Mutating a minibinder against TsaE

The target was TsaE, a tRNA threonylcarbamoyladenosine biosynthesis protein, from an unclassified member of the Planctomycetaceae. Its site centered on a beta strand, flanked by loops and helices that carried both hydrophobic and charged side chains.

The target sequence was: MSDCFSFDALNHRDTDRLGAALASVLTSGTTVGLVGTLGSGKTKLVQSIAIALGVEPQRVVSPTYVILHEYPGPVTIFHFDLYRVADDDEWDELGADEILEQGGISLIEWADLFRHRMPNDWMEISIEILSETNRRFTFNMHGAAKSSLLKSLQQKLGT

The 65-residue binder started as: MKVIESALTAYRKGGIITINLLVIDDEGNPIKLRLRAKDSDFEEVLKELEERFGIDKIDYEIEDE

Here is the predicted structure of the unmutated complex.
């Protein structure tokens, strides 16, 4: 049985609301993988989450060639963009396995490129472009840490 | 934001470069970034950081030789 939930965002404000809801339910040790085409809104969602978790907006930059941006804080946020990671050797050199096992929040763009390297427990967010401004975010939980986190997220978005 | 100072240190480990950037805005506030990229992409990352912060040239030091 797959736990699945969708949220439709009509604009950037709705994406910010989703980011805030995610920030309120994500805890240390959580891995979130973002899947979607170029321009689908993966980076915008990561930025919304980071800002809602207290990262200064000026630090929320996403240069094209950067693979990992670390936002230090009470809970460290690890923002990955795997688009330019070519193979498992580069994944290993990045130290990604170690990062995913330590006590931060990992937000991983293009997670589907390395699905075989994701931890047992992770949240997958698929982003579908519905129109110029509309996006559909579909949430799938992997592994054992499923129902309570997804249920909390649904409750935050329903209020 | 107007950046008045910047400093970058980096180190290499394998094919990955870790970049620590400090920028100081015109009010004296420090902004610290910690980034990782492919070593082969270092010059492109520098160019992107210069463009995003409006810096003509970021002075840097690399500690890994």
């Amino acid at each position: 049985m797959s736990d699945c939930f969708s949220f439709d965002a009509l604009n950037h404000r709705d994406t910010d609301r989703l980011g805030a809801a995610l920030a309120s339910v994500l805890t240390s040790g959580t891995t979130v993988g973002l899947v979607g085409t170029l321009g689908s809104g993966k980076t915008k969602l990561v930025q919304s989450i980071a800002i809602a978790l207290g990262v200064e907006p000026q630090r929320v930059v996403s240069p094209t060639y950067v693979i990992l941006h670390e936002y230090p804080g009470p809970v460290t946020i690890f923002h990955f963009d795997l688009y330019r990671v070519a193979d498992d050797d580069e994944w290993d050199e990045l130290g990604a396995d170690e990062i995913l096992e330590q006590g931060g929040i990992s937000l991983i763009e293009w997670a589907d490129l390395f699905r075989h390297r994701m931890p047992n427990d992770w949240m997958e967010i698929s982003i579908e472009i519905l129109s110029e401004t509309n996006r559909r975010f579909t949430f799938n939980m992997h592994g054992a840490a499923k129902s309570s986190l997804l249920k909390s997220l649904q409750q935050k978005l329903g209020t | 934001m107007k950046v008045i100072e910047s400093a970058l240190t980096a180190y290499r480990k394998g094919g990955i470069i870790t970049i620590n950037l400090l920028v100081i805005d015109d009010e004296g506030n420090p902004i610290k970034l910690r980034l990782r990229a492919k070593d082969s992409d270092f010059e492109e990352v520098l160019k992107e950081l210069e463009e995003r912060f409006g810096i003509d040239k970021i002075d840097y030091e690399i500690e890994d030789e």

Nothing was tested at the bench, so all the structures and all the changes in binding described here were computed. In the starting model, the binder's third strand paired with the target strand running from I67 to E70. The binder's helix lay against the target loop from V61 to V66, and its second strand approached the target helix bearing E90, E93 and L94. Each round mutated the best binder so far, called the parent. All mutations were in the binder, and every residue mentioned with a number of 56 or higher belongs to the target.

Round 1 made R34->E/L35->A/K38->M, and predicted binding was far weaker. All three sat in the binder's third strand. E34 kept its backbone pairing with target E70 but placed one acid beside another. A35 still reached V66 but no longer H69. M38 lay against I67 and E90, without the lysine's salt bridge to E90 or its hydrogen bond to the R84 backbone. Any of these could have contributed, and the starting design remained the parent.

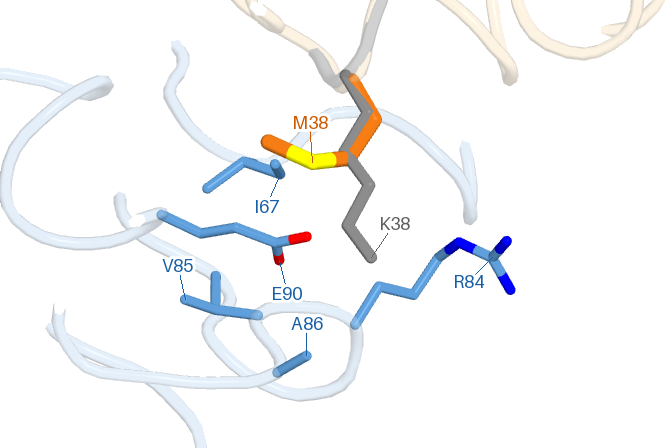
K38->M is shown with target I67, R84 and E90, with the old side chain in gray, the new one in orange and target residues in blue. In every panel, a dashed line is a polar contact in that particular model; the text follows the consensus of the predictions, so the two can differ.

Round 2 tried I16->M in the second strand, and predicted affinity rose. The isoleucine had touched target E93 and L94. Methionine kept both and extended to I67 and E90, suggesting that a longer, unbranched side chain better filled the space between the target's strand and helix. M16 was carried forward.

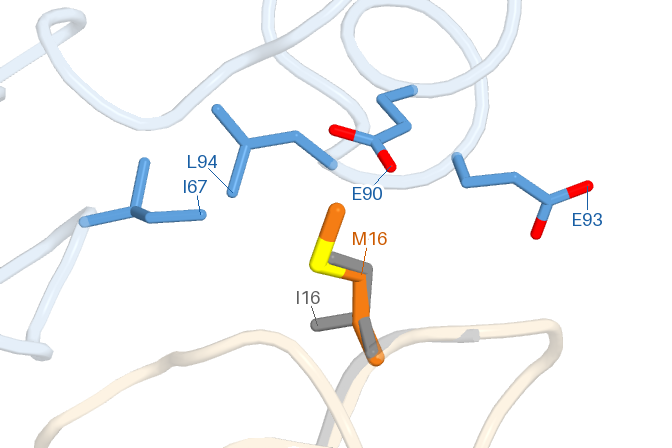
I16->M is shown with target I67, E90, E93 and L94.

In round 3, M16->F/I31->A/V45->I was computed to be unfavorable. F16 had the same neighbors as methionine, A31 lost target Q58, and I45 in the helix added P63. Elsewhere, binder L33 shifted from R59 to H69, R36 lost its salt bridge to E70, and K38 no longer rested against E90. The losses may have outweighed the gains, but no one mutation could be blamed.

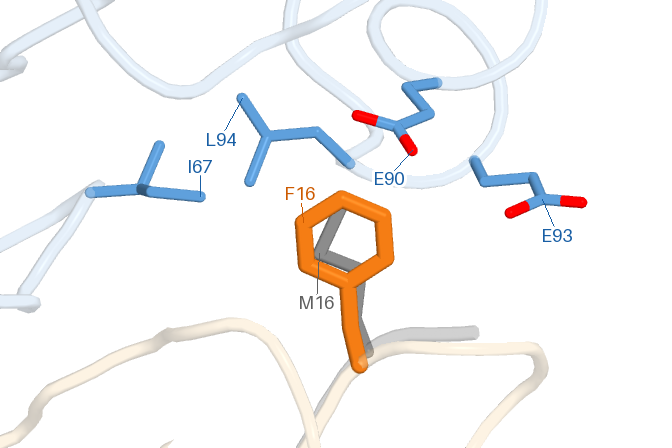
M16->F is shown with target I67, E90, E93 and L94.

Round 4 introduced K32->E/E44->K/R52->E, with a positive predicted effect. Binder K32 had only grazed target R59, whereas E32 made a backbone hydrogen bond to it. In the helix, K44 still met Y65 and E52 still met V61. Replacing a base with an acid near R59 may have helped, although K44 brought a like charge close to R84. The three went forward together, their separate effects unknown.

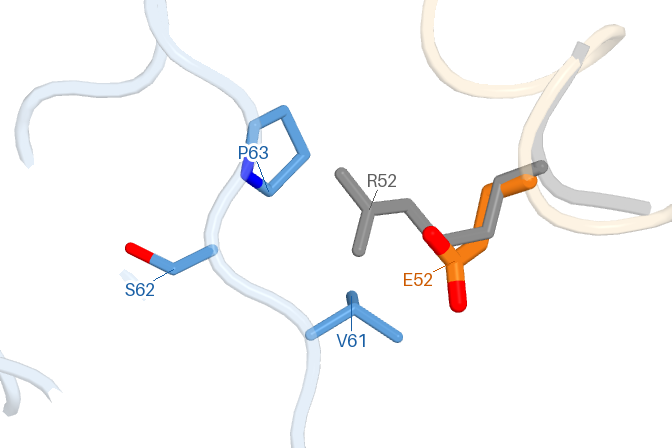
R52->E is shown with target V61, S62 and P63.

Round 5, K38->R, left predicted binding about the same. Arginine preserved the salt bridge to target E90 and the hydrogen bond to the R84 backbone, though it lay less snugly against E90, and binder D41 lost its salt bridge to R84. Either base seemed able to serve here, and the parent kept lysine.

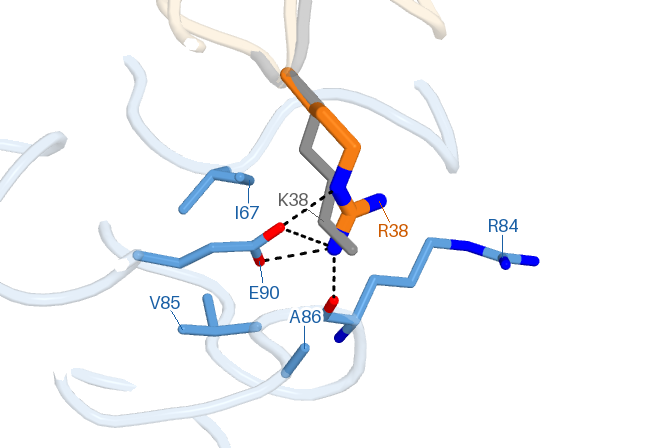
K38->R is shown with target I67, R84 and E90.

For M16->Y in round 6, the predicted effect was neutral. Tyrosine covered target I67, E90, E93 and L94 as methionine had, and added a hydrogen bond to the E90 backbone, while binder K38 leaned toward I67. There was evidently room for a ring in the model, but the extra bond brought no net gain, so M16 stayed.

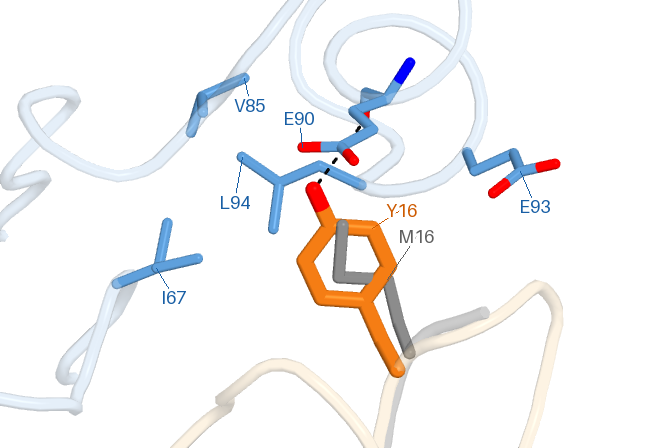
M16->Y is shown with target I67, E90, E93 and L94.

Round 7 combined A7->T/N29->K/L35->M, and predicted affinity held steady. Position 7 stayed off the interface, K29 formed a salt bridge with target E56, and M35 took over the leucine's contacts with V66 and H69. Binder M1 also reached Q58, while R36 lost its salt bridge to E70. These exchanges may have canceled out, and none was kept.

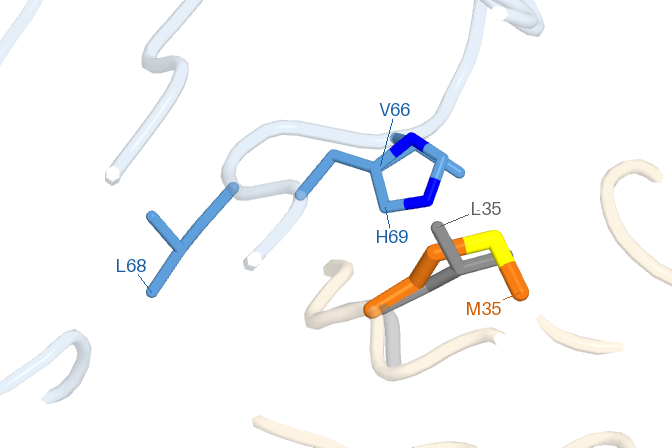
L35->M is shown with target V66, L68 and H69.

Round 8 brought I4->V/R34->F/L35->M, with essentially no change in predicted binding. Position 4 had no lasting target contact, and M35 again resembled leucine. F34 kept the backbone pairing with target E70 and traded arginine's side-chain contact and salt bridge there for contact with P72. Binder R36 also lost its bridge to E70, and M1 gained Q58. The parent stood, though those salt bridges now looked dispensable.

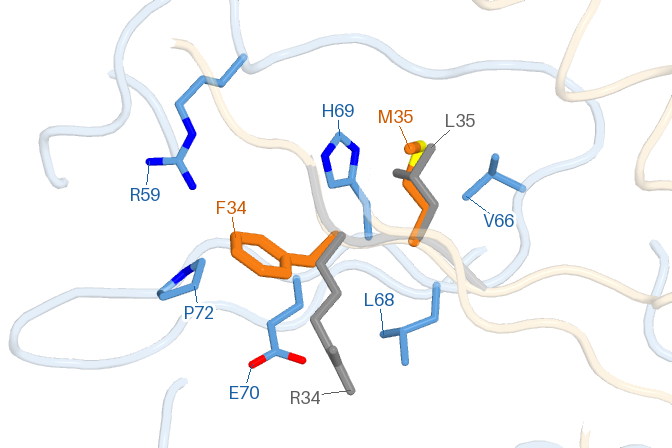
R34->F/L35->M is shown with target V66, H69, E70 and P72.

The mutations of round 9, M16->I/R36->E/K44->I, were predicted to impair binding. Returning to isoleucine at 16 gave up target I67 and E90, undoing round 2. E36 kept its backbone bonds to I67 and L68, but lost the salt bridge to E70 and all contact with L94. I44 still touched Y65. The reversal at 16 probably explained part of the decline, and a shorter, acidic residue at 36 may have added to it.

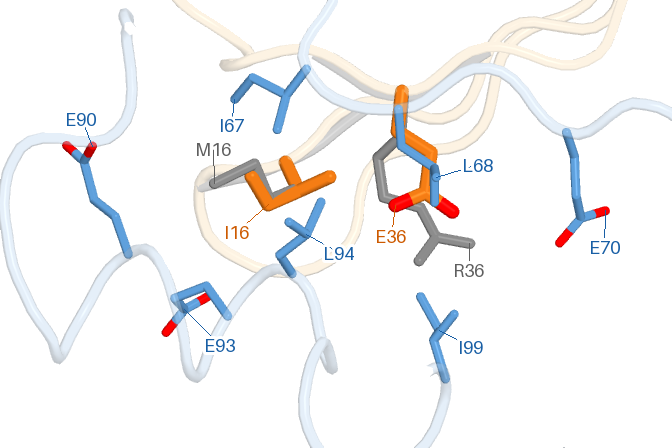
R36->E and M16->I are shown with target I67, L68, E70, E90, E93 and L94.

With M16->K alone in round 10, predicted affinity fell. Lysine gained a salt bridge to target E93 and still touched I67 and L94, but lost E90. A likely reading was that a charged group cost more beside those hydrophobic residues than the salt bridge repaid.

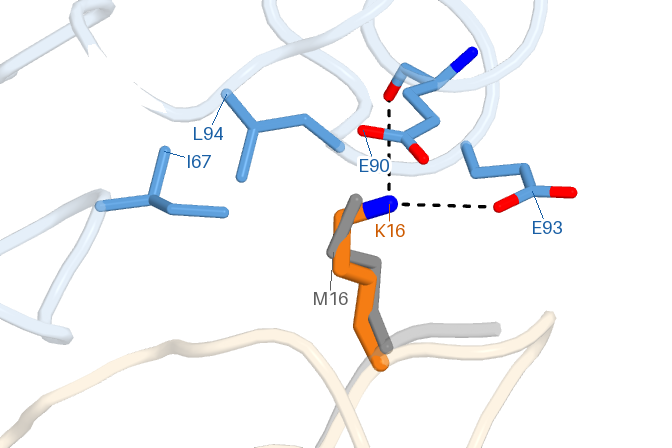
M16->K is shown with target I67, E90, E93 and L94.

Round 11 tested L33->E, and the predicted effect was negative. The leucine, in the binder's third strand, had rested against target R59. Glutamate hydrogen-bonded to H69 and made no salt bridge with that arginine, and binder I31 lost Q58. The position seemed to prefer nonpolar contact with R59, whose long side chain offers a partly hydrophobic surface.

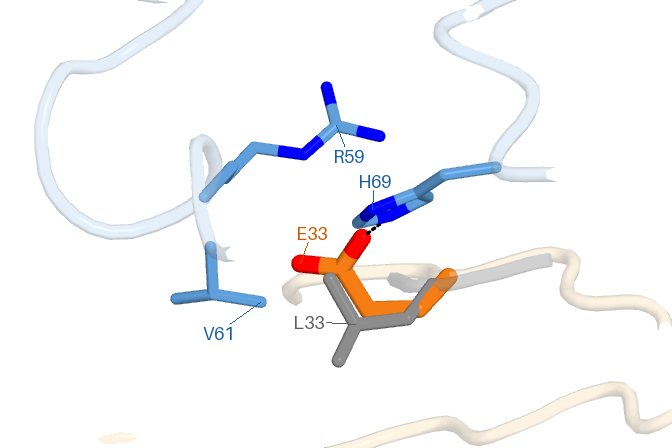
L33->E is shown with target R59, V61 and H69.

Round 12 made M16->D/R34->K/D41->R, which was computed to be strongly unfavorable. The model could not place the binder reliably, so the new contacts were unknown. In the parent, M16 lay beside target E90 and E93, R34 bridged to E70, and D41 bridged to R84. D16 and R41 would each have faced like charges, a plausible but unconfirmed cause, while K34 was the more conservative change.

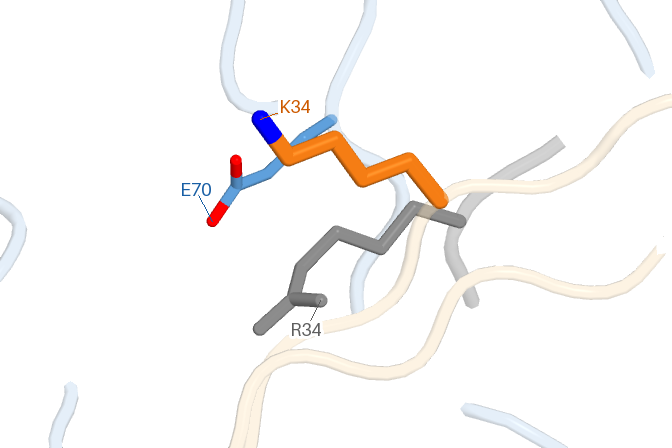
R34->K is shown with target E70.

After E32->A/L33->A/E48->S in round 13, predicted binding was weaker. A32 and A33 both lost target R59. In the helix, E48 had lain along P63, T64 and Y65, hydrogen-bonding to T64 and to the backbones of T64 and Y65. Serine kept only P63 and the T64 backbone bond. Binder R36 lost its bridge to E70 too, and new contacts from P30 to R59 and L49 to P63 apparently did not compensate.

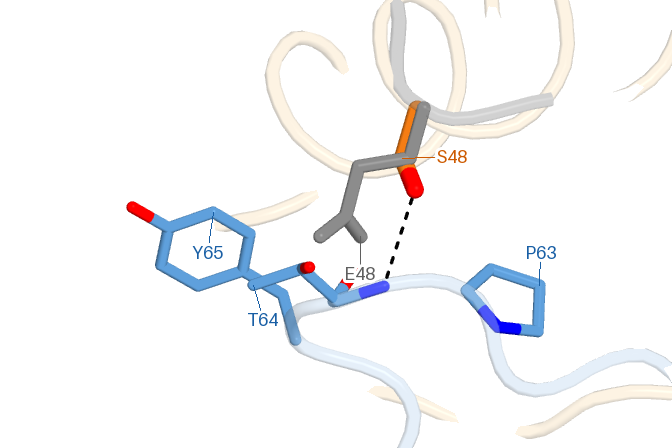
E48->S is shown with target P63, T64 and Y65.

Round 14, L35->M/K38->R/L49->F, lowered predicted affinity. M35 and R38 behaved as before, including the loss of the bridge from binder D41 to target R84. F49 in the helix reached V61 and P63, where leucine had only brushed P63. Since the other two mutations had appeared in neutral rounds, suspicion fell on F49 or the combination, but its added contacts did not explain the decline.

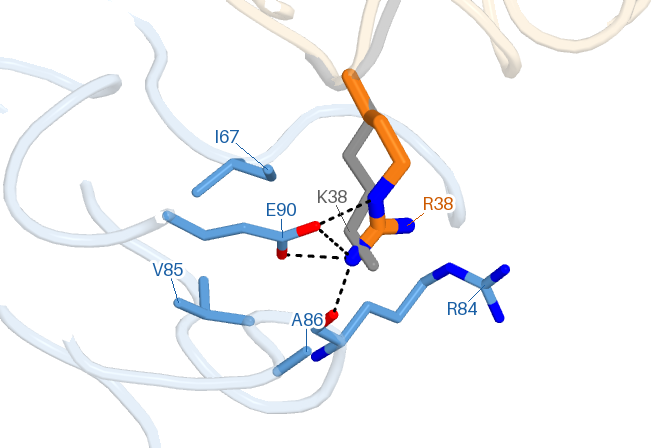
K38->R is shown with target I67, R84 and E90.

Round 15 changed the helix with E48->L/L49->V/E52->W and was predicted to impair binding. L48 still lay along target P63, T64 and Y65 but made none of the glutamate's hydrogen bonds. V49 lost touch with the target, and W52 met only V61, as before. As in round 13, lost hydrogen bonds at 48 were a plausible cause, though the position was never changed alone.

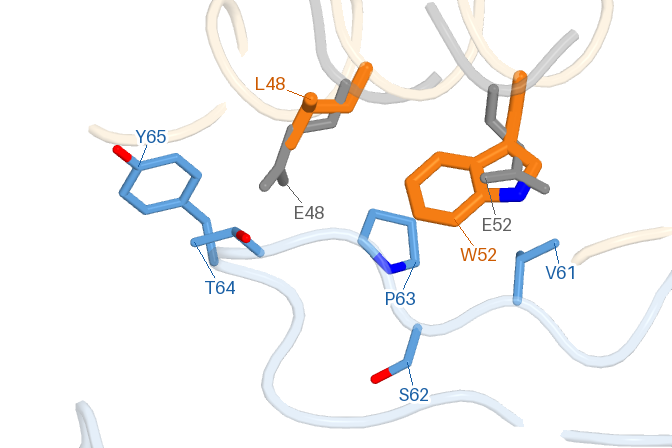
E48->L/E52->W is shown with target V61, P63, T64 and Y65.

Round 16 made Y11->V/E27->K/R34->F, and predicted binding was stronger. Neither position 11 nor 27 held a target contact before or after. F34 kept the strand pairing and now lay against both target E70 and P72. Binder M1 gained Q58, while the salt bridges from 34 and 36 to E70 disappeared. The ring's broader contact may have helped, but F34 had also appeared in neutral round 8, so indirect effects of the other mutations remained possible. All three entered the parent.

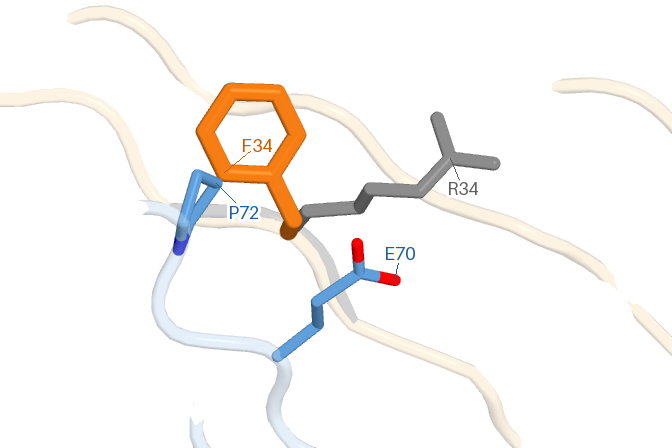
R34->F is shown with target E70 and P72.

In round 17, I31->K/F34->I/R36->A had a negative predicted effect. K31 exchanged target Q58 for a salt bridge with E56, I34 kept the ring's partners, and binder L33 moved from R59 to H69. A36 retained the backbone pairing and contact with L68, but lost L94 and the hydrogen bond to its backbone. This echoed round 9 and hinted that reaching L94 mattered.

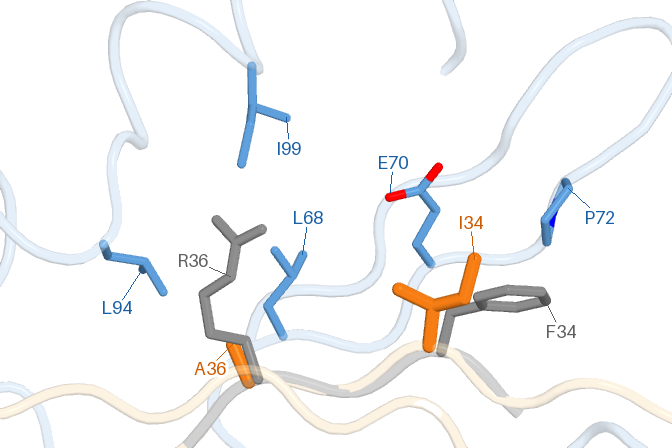
R36->A and F34->I are shown with target L68, E70, P72 and L94.

Round 18 tried L33->F/L35->F/D41->E, and predicted affinity hardly moved. F33 added target V61, and F35 added V61 and P63. E41 formed a salt bridge to R84, which D41 no longer made in this parent. The larger side chains were accommodated, but the contacts did not show why they brought no gain, and the parent was retained.

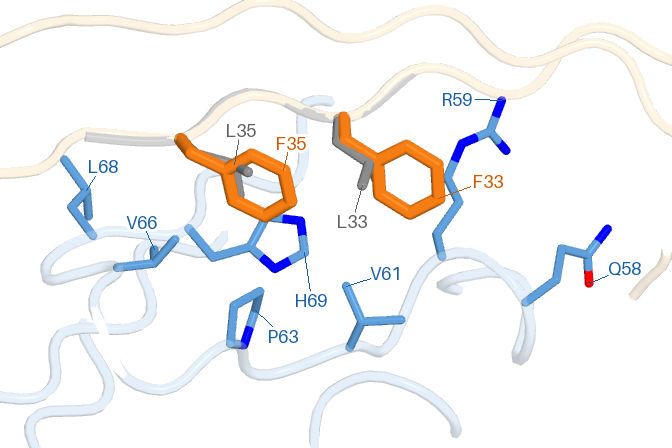
L35->F and L33->F are shown with target R59, V61, P63, V66 and H69.

Round 19, R36->M, was computed to be neutral. Methionine kept the backbone pairing and lay against target L68 and L94. It gave up the hydrogen bond to the L94 backbone, and binder F34 lost its side-chain contact with E70. Set beside the glutamate and alanine variants, this suggested that position 36 needed reach and nonpolar surface more than charge. R36 stayed.

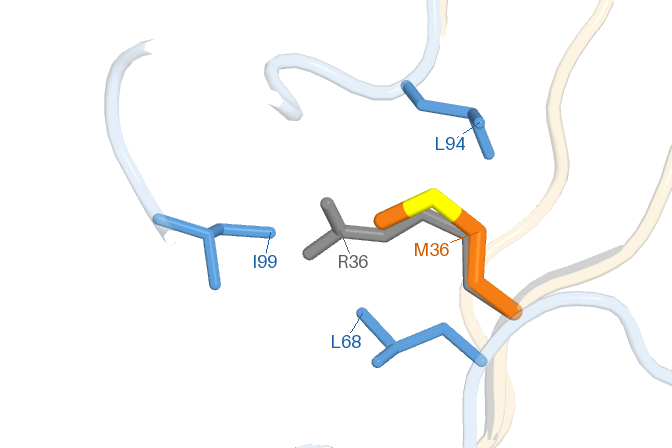
R36->M is shown with target L68, L94 and I99.

The best design overall came from round 16 and carried Y11->V/I16->M/E27->K/K32->E/R34->F/E44->K/R52->E. Its predicted binding was far stronger than that of the starting design, and its interface was modeled with confidence.

Its sequence was: MKVIESALTAVRKGGMITINLLVIDDKGNPIELFLRAKDSDFEKVLKELEEEFGIDKIDYEIEDE

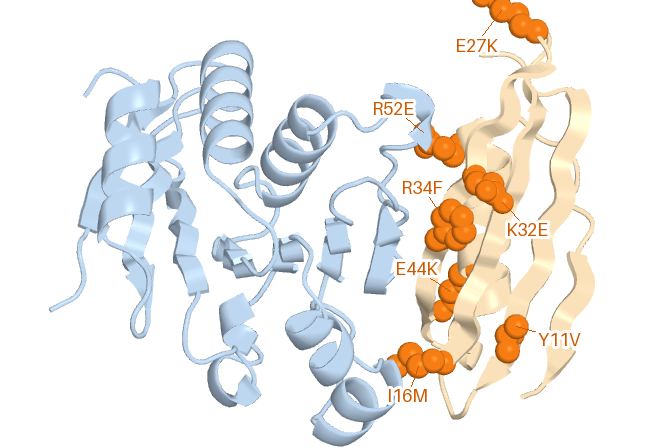
The final complex is shown with the target in pale blue, the binder in pale orange and side chains that differ from the start as orange spheres.

Taken together, the predictions favored a binder that paired its strand with target I67, L68 and E70 through the backbones of positions 34 and 36, with long or hydrophobic side chains around that pairing. The clearest preference was at binder position 16, where methionine or tyrosine spanned I67, E90, E93 and L94. Position 36 suited arginine or methionine reaching L68 and L94. Leucine at 33 and 35 covered R59, V66 and H69, with phenylalanine tolerated, and phenylalanine at 34 fitted against E70 and P72.

The polar features that the predictions appeared to favor were a base at binder position 38, facing target E90 and the R84 backbone, and glutamate at 48, hydrogen-bonding to the T64 and Y65 loop. Single mutations argued against isoleucine or lysine at 16 and glutamate at 33. Combined mutations argued, less firmly, against acids at 16, 34 or 36, arginine at 41 near R84, and cutting the third strand's interface residues back to alanine. An extra salt bridge or a larger ring did not by itself ensure stronger predicted binding.